Q: The target is a putative superoxide reductase from Bacteroidota.

Target sequence: MPRVFKAIEIEKEEKEIKRDYLDRHMPHVICPDEVKRGEKFAVKVKLGDEYPHPDDHDHYISLIQLWNRETLLAEARYTAGVYGTLPSHVEIDFYIVAPDVSMNLSAMSVCTKHGLWQSEDRAVKVI

Starting minibinder: GDYIMVVRVFYKEKDPKFVIVRVTVFDSNGEEVFELEQFSAYRGGERRKERHARMLVPLAIQMAEQELRQQ

In silico complex, binder last:
């Protein structure tokens, strides 16, 4: 078996990314502004505003994660084709129970070809 | 033969912020076989940048290993 030897280097560089590429990978967190302590509520994560993402065998959204600050709350793993093998805005509803303190939610998406993407932060007040 | 995989990490720290991982694979003669890039869009400060880098590097390596099997 051939061996692969790895070397890791860290460098700095500036690069620009096109808007449609950014949009189709960007997750968005949709949920109430306020929740009651101990209440179960839904947090929707939806990918993209204008541009849907492919759902091909080798090119699809494989993972959606929900984070509160730096704590991973939940994740959903997809297999290829669950969106009908056509471009779609991947989405999922997570149901969580409100803790005793306010939250700052964010989502991450993983594309099998184009890396990791993070939503804006979404503050949720706990009353 | 054997291969060398050089993994380089780059940061774009002005909005929109990205971690960029470039993987270049060379054969035992030192000739480039292929190169790929992976991006991770992050928001926030250093802690978020570090999280994205920690997650993106293994993903980029996995993708490069997959590509190498197809060469």
């Amino acid at each position: 078996m051939p061996r692969v030897f790895k070397a890791i280097e860290i460098e700095k560089e500036e690069k620009e990314i096109k808007r449609d590429y950014l949009d189709r990978h960007m997750p968005h967190v949709i949920c109430p502004d306020e929740v009651k302590r101990g209440e179960k509520f839904a947090v929707k994560v939806k990918l993209g505003d204008e541009y849907p993402h492919p759902d091909d065998h080798d090119h699809y959204i494989s993972l959606i994660q929900l984070w509160n600050r730096e704590t991973l709350l939940a994740e959903a793993r997809y297999t290829a084709g669950v969106y009908g093998t056509l471009p779609s805005h991947v989405e999922i509803d997570f149901y969580i129970v409100a803790p005793d303190v306010s939250m700052n939610l964010s989502a991450m998406s993983v594309c099998t070809k184009h890396g990791l993407w993070q939503s804006e932060d979404r503050a949720v007040k706990v009353i | 033969g054997d291969y060398i995989m050089v993994v380089r990490v780059f940061y774009k720290e002005k909005d929109p912020k990205f971690v960029i991982v470039r993987v270049t694979v060379f054969d035992s003669n030192g000739e480039e076989v292929f190169e790929l890039e992976q991006f991770s869009a992050y928001r926030g400060g250093e802690r978020r940048k570090e999280r994205h880098a920690r997650m993106l590097v293994p993903l980029a390596i996995q993708m490069a290993e997959q590509e190498l099997r197809q060469q």

None of these binders has been made or assayed, so all structures and binding effects are predictions.

The first mutant changes binder Met5 to Glu in the first strand and Ser40 to Val in the third. How does it compare with the starting template?

A: It is less likely to bind, by the model. Neither design can be placed reliably on the target, so there are no contacts to explain the difference.

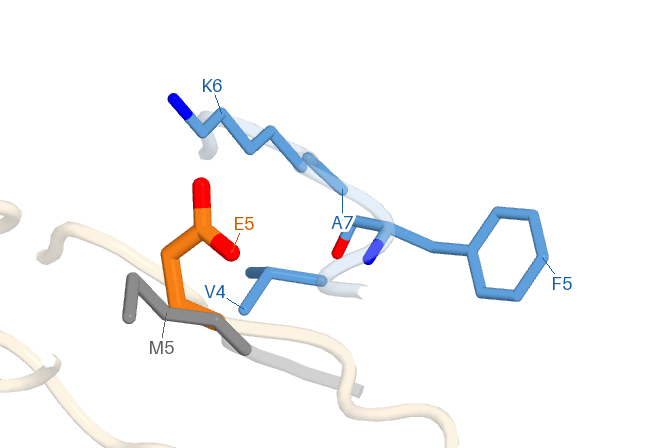
Met5 to Glu is shown with the old binder laid onto the new pose, the old side chain gray, the new one orange, and target Val4, Phe5, Lys6 and Ala7 blue. Each close-up shows one of several predicted models, with close polar atoms joined by dashes; the description keeps to bonds found in a majority of the models.

Q: What about Ser40 to Pro alone?

A: The model again finds binding less likely. Proline lacks the backbone NH used in strand pairing and may disturb the third strand, but both poses are too uncertain to confirm that.

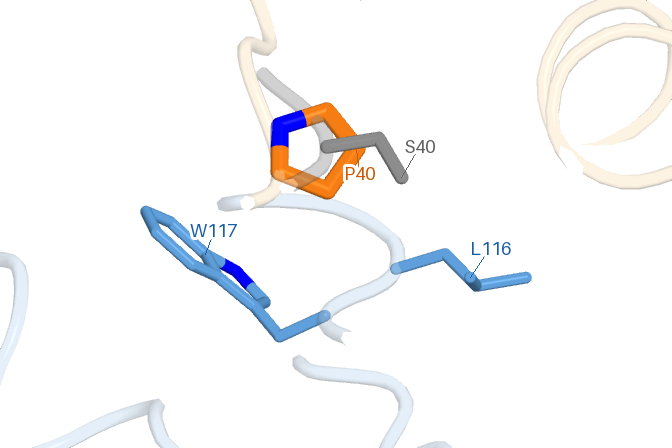
Ser40 to Pro is shown with target Leu116 and Trp117.

Q: And Met5 to Tyr with Ser40 to Val?

A: This pair also lowers the predicted chance of binding, still without a dependable pose. Every mutant so far removes Ser40, which suggests the serine is useful, though position 5 may contribute too.

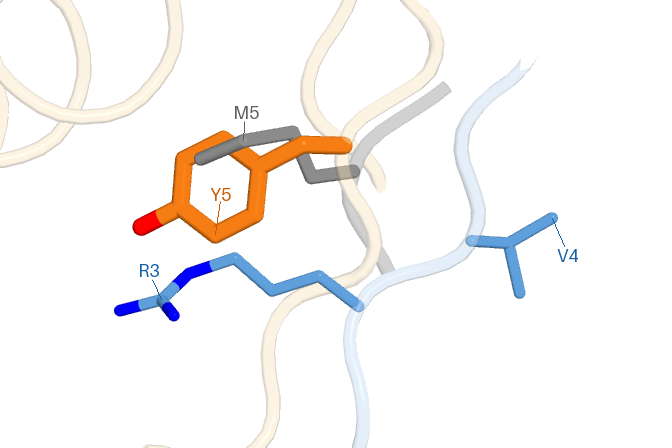
Met5 to Tyr is shown with target Arg3 and Val4.

Q: What does Arg48 to Ala, in the binder's helix, do?

A: It makes the binder far more likely to bind, by the model, and this mutant becomes the template. A pose now emerges, with the binder's third strand pairing along target Leu116 and Gln118. Ala48 itself has no lasting contact with the target, so the benefit is probably indirect. Alanine suits helices, and removing a long, charged side chain from an arginine-rich stretch may ease repulsion or crowding.

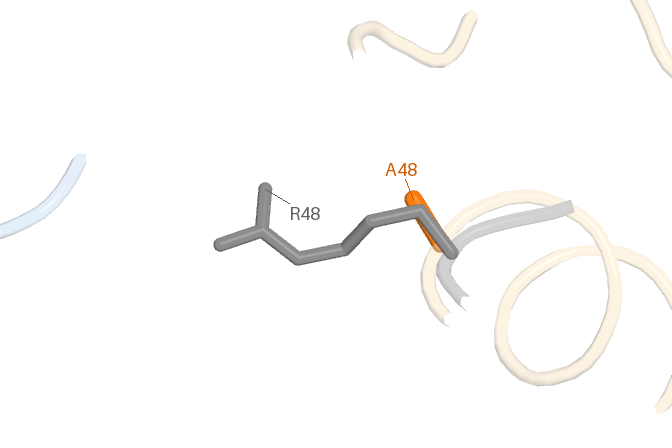
Arg48 to Ala is shown with no target residue close enough to draw.

Q: How about Arg22 to Gln in the second strand, with Phe39 to Leu in the third?

A: Binding becomes far less likely in the model, which can no longer settle on a pose. In the template, Phe39 rests against target Ile17, Tyr21 and Trp117, while its backbone hydrogen-bonds to Leu116 and Gln118. Leucine may fill that hydrophobic patch poorly. Removing Arg22 should, if anything, relieve repulsion from target Lys15, so Leu39 is the likelier cause, although the pair cannot establish that.

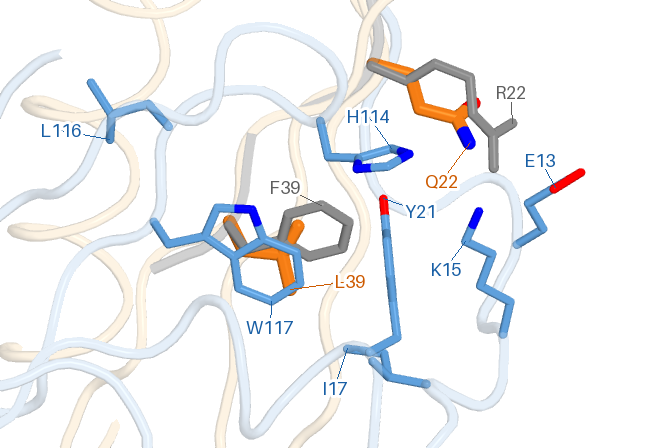
Phe39 to Leu and Arg22 to Gln are shown with target residues including Lys15, Ile17, Tyr21 and Trp117.

Q: What happens with Phe18 to Asn in the second strand and Ala41 to Asp in the third?

A: The predicted chance of binding falls sharply, and the pose becomes unreliable. Phe18 normally lies against target Ile17, Leu22 and Met26. Ala41 also touches Met26 and pairs its backbone with target Gln118. Both substitutions bring polar groups to a greasy surface, where shedding their water is probably costly. Either or both could be responsible.

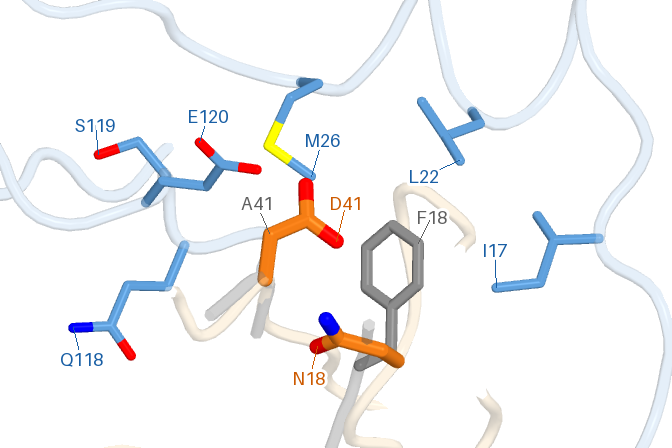
Ala41 to Asp and Phe18 to Asn are shown with target residues including Ile17, Leu22, Met26 and Gln118.

Q: And Glu37 to Leu, in the third strand?

A: That mutant is less likely to bind, by the model. Glu37 forms a salt bridge with target Lys15, whereas leucine only grazes target His114, Gly115 and Leu116. Such light contact apparently does not repay the lost charge pairing.

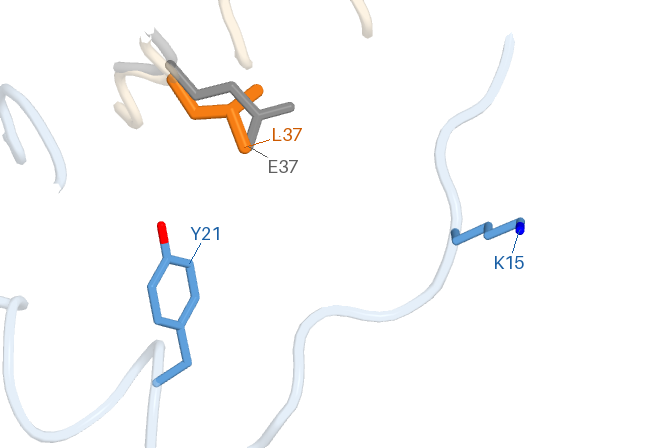
Glu37 to Leu is shown with target Lys15 and Tyr21.

Q: What if the only substitution is Phe39 to Trp?

A: The model rates binding far less likely. The binder shifts, and tryptophan lies against target Lys15, giving up the Ile17, Tyr21 and Trp117 patch and the backbone bonds to Leu116 and Gln118. Binder Gln38 finds new hydrogen bonds, but binder Asp2 loses its bond to the backbone of target Arg3, and binder Phe18 leaves target Met26. The larger ring seems too bulky for the space phenylalanine fills.

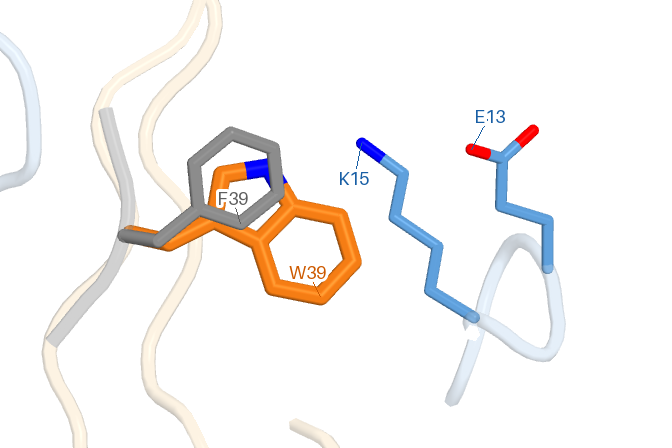
Phe39 to Trp is shown with target Glu13 and Lys15.

Q: How does binder Glu13 to Tyr, in a loop, fare?

A: It is about as likely to bind as the template, by the model, and is not kept. Either side chain merely brushes target Glu14, which may explain the tolerance. Elsewhere, gains such as binder Phe18 reaching target Trp117 come with binder Leu59 leaving target Leu116.

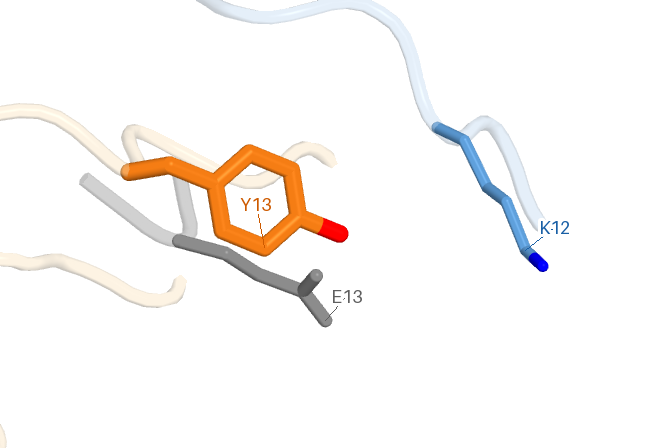
Binder Glu13 to Tyr is shown with target Lys12.

Q: What about Asp15 to Lys in that loop, with His52 to Asn in the helix?

A: Together they make binding more likely in the model, and both join Ala48 in the template. Their own contacts do not explain it: binder position 15 has no stable target contact before or after, and Asn52 gives up the histidine's hydrogen bond and packing with target Asp121.

The gain may lie near the loop, where binder Phe10 now touches target Lys15, binder Tyr11 pairs with that lysine's backbone, and binder Lys12 meets target Ile17. Some contacts go, including a salt bridge from binder Arg54 to target Glu70. Neither substitution can be credited alone.

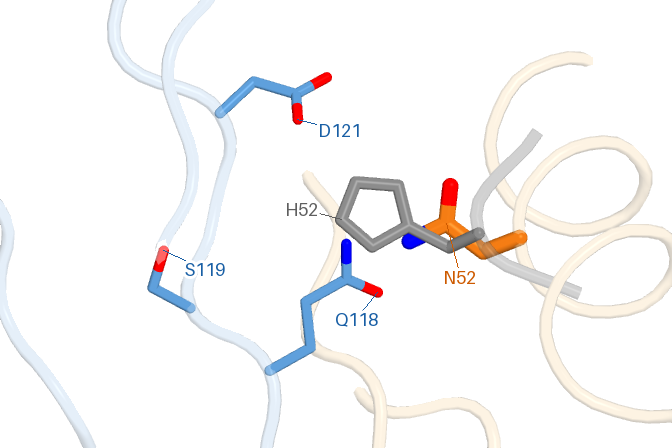
His52 to Asn is shown with target Gln118, Ser119 and Asp121.

Q: What comes of Ala41 to Tyr with Arg51 to Met, a helix position?

A: This mutant is far less likely to bind, by the model, and has no trustworthy pose. In the template, Ala41 fits against target Met26, Ser119 and Glu120, where tyrosine may be too large. Methionine also cannot keep the salt bridge from Arg51 to target Asp121, so crowding and lost charge are both plausible causes.

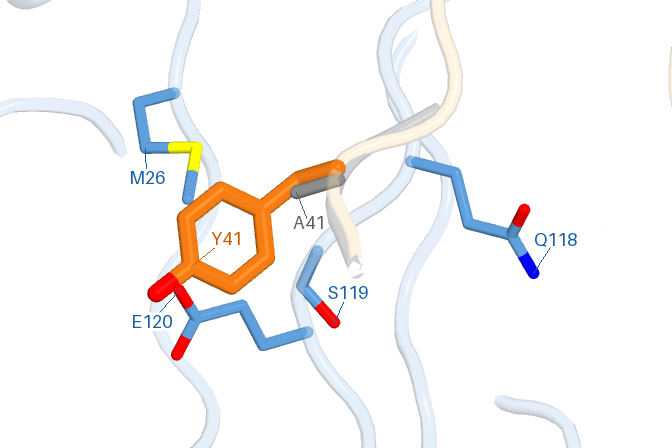
Ala41 to Tyr is shown with target Met26, Gln118, Ser119 and Glu120.

Q: And Ala41 to Tyr paired with Phe39 to Pro?

A: Here too the modelled likelihood of binding drops steeply. The pose shifts, with Pro39 touching target His114 in place of the hydrophobic patch and keeping a backbone bond to Leu116 but not Gln118. Tyr41 reaches target Leu22, Met26, Trp117 and Gln118, while binder Asp2 loses its hold on target Arg3. The new contacts apparently cannot replace the phenyl ring and the original strand alignment.

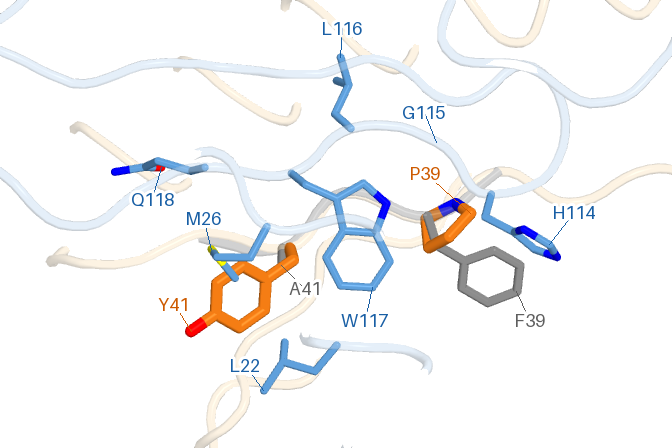
Ala41 to Tyr and Phe39 to Pro are shown with target residues including Leu22, Met26, His114 and Trp117.

Q: What about two helix substitutions, Arg51 to Met and Met55 to Ile?

A: By the model, binding is far less likely, and the placement becomes uncertain. The arginine that pairs with target Asp121 is again missing. Met55 only skims target Met108 and Gln118, but beta-branched isoleucine suits a helix less well. Both mutants lacking Arg51 do badly, which points to the salt bridge without isolating it.

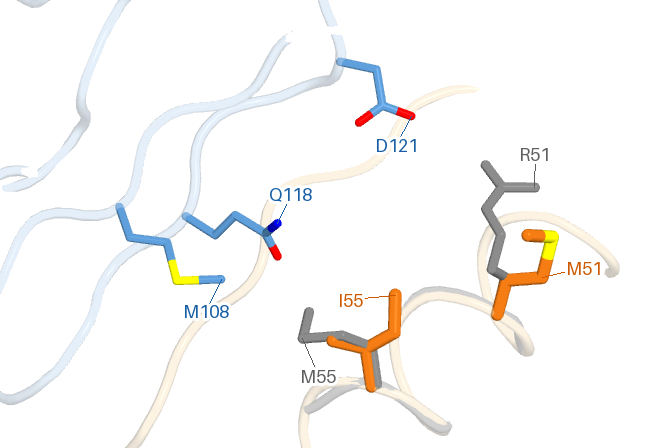
Arg51 to Met and Met55 to Ile are shown with target Met108, Gln118 and Asp121.

Q: How does Phe26 to Tyr, in the second strand, compare?

A: The model makes it less likely to bind. Neither residue holds a contact with the target, so there is no direct explanation. Elsewhere, binder Arg8 gains a salt bridge to target Glu9, while binder Tyr3 and Lys12 lose touch with target Val4 and Leu22, respectively.

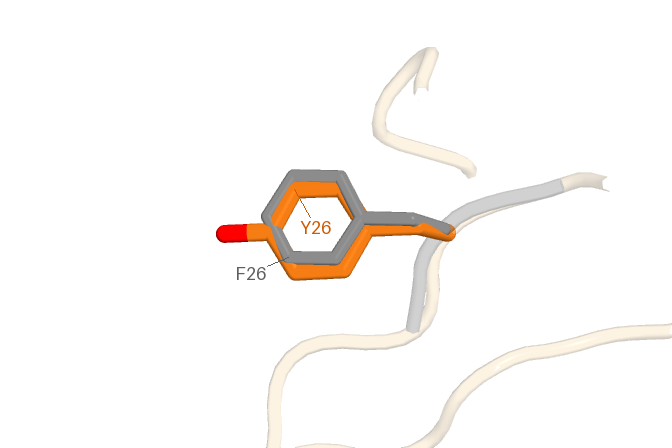
Phe26 to Tyr is shown with no target residue near enough to draw.

Q: And Ser40 to Ala with Met55 to Ile?

A: The predicted chance of binding is far lower. Ala40 still touches target Gln118 but lacks the hydroxyl to hydrogen-bond with it. Ile55 trades faint contact with target Met108 and Gln118 for faint contact with Glu70. A useful hydroxyl would fit the earlier Val40 and Pro40 results, but Ile55 also appears in another poor mutant, so the blame stays open.

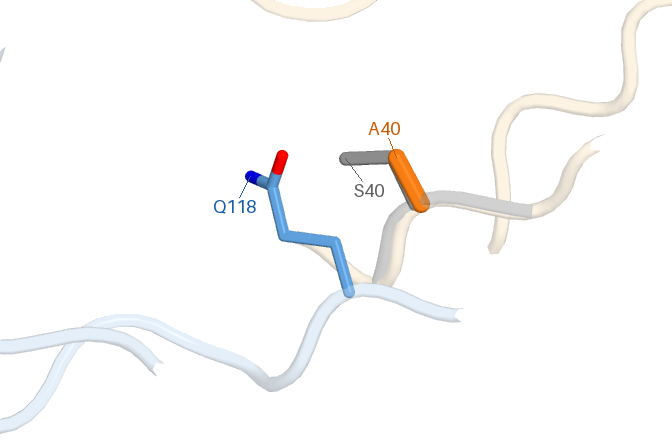
Ser40 to Ala is shown with target Gln118.

Q: What about Gln38 to Thr in the third strand, with Arg43 to Val in the following loop?

A: They leave the binder far less likely to bind, by the model. Thr38 touches target Leu116 without the glutamine's hydrogen bond to its backbone, and Val43 touches target Glu120 without the arginine's salt bridge. Binder Tyr3 also loses target Val4, and binder Phe10 and Tyr11 lose target Lys15. Simple packing seems a poor replacement for these polar bonds, though their shares cannot be separated.

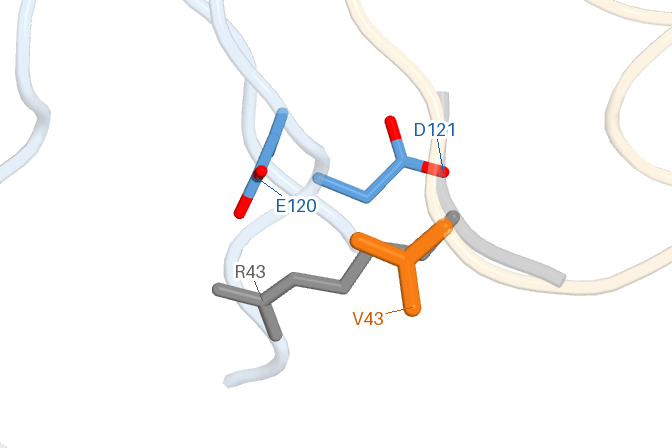
Arg43 to Val is shown with target Glu120 and Asp121.

Q: Which design is best overall?

A: The template carrying Arg48 to Ala, Asp15 to Lys and His52 to Asn. By the model, it is far more likely to bind than the start, and its interface is confidently predicted.

Its sequence: GDYIMVVRVFYKEKKPKFVIVRVTVFDSNGEEVFELEQFSAYRGGERAKERNARMLVPLAIQMAEQELRQQ

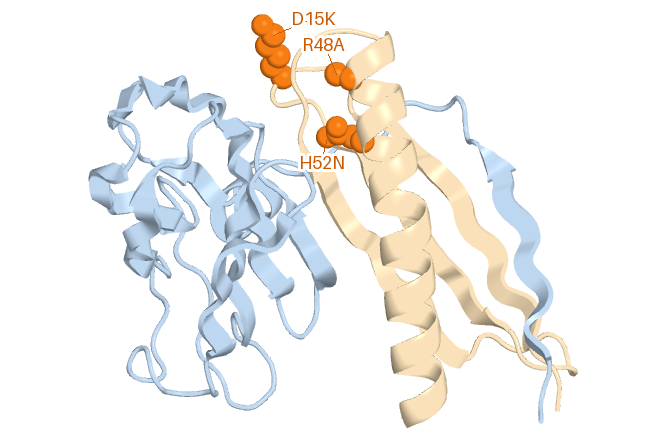
The whole complex is shown with the target pale blue, the binder pale orange, and the side chains that differ from the start as orange spheres.

Q: What does this target want from a binder?

A: The predictions favor backbone pairing along two target stretches. Binder Tyr3, Met5, Val7 and Val9 run beside target Arg3 to Glu11, and binder Phe39 and Ala41 pair with the Leu116 to Gln118 stretch. For the target's hydrophobic surface of Ile17, Tyr21, Leu22, Met26 and Trp117, they favor phenylalanine at binder position 39 and, less certainly, a large nonpolar residue at 18 and a small one at 41.

Around that core, they favor an acid at binder position 37 for target Lys15. Paired substitutions also suggest keeping binder Gln38 and Ser40 for hydrogen bonds, and binder Arg43 and Arg51 for target Glu120 and Asp121. Away from direct contact, alanine is preferred to arginine at 48, and Lys15 with Asn52 helps as a pair.

They argue against proline in the third strand, tryptophan at 39, polar groups on the hydrophobic patch, and trading salt bridges for nonpolar side chains.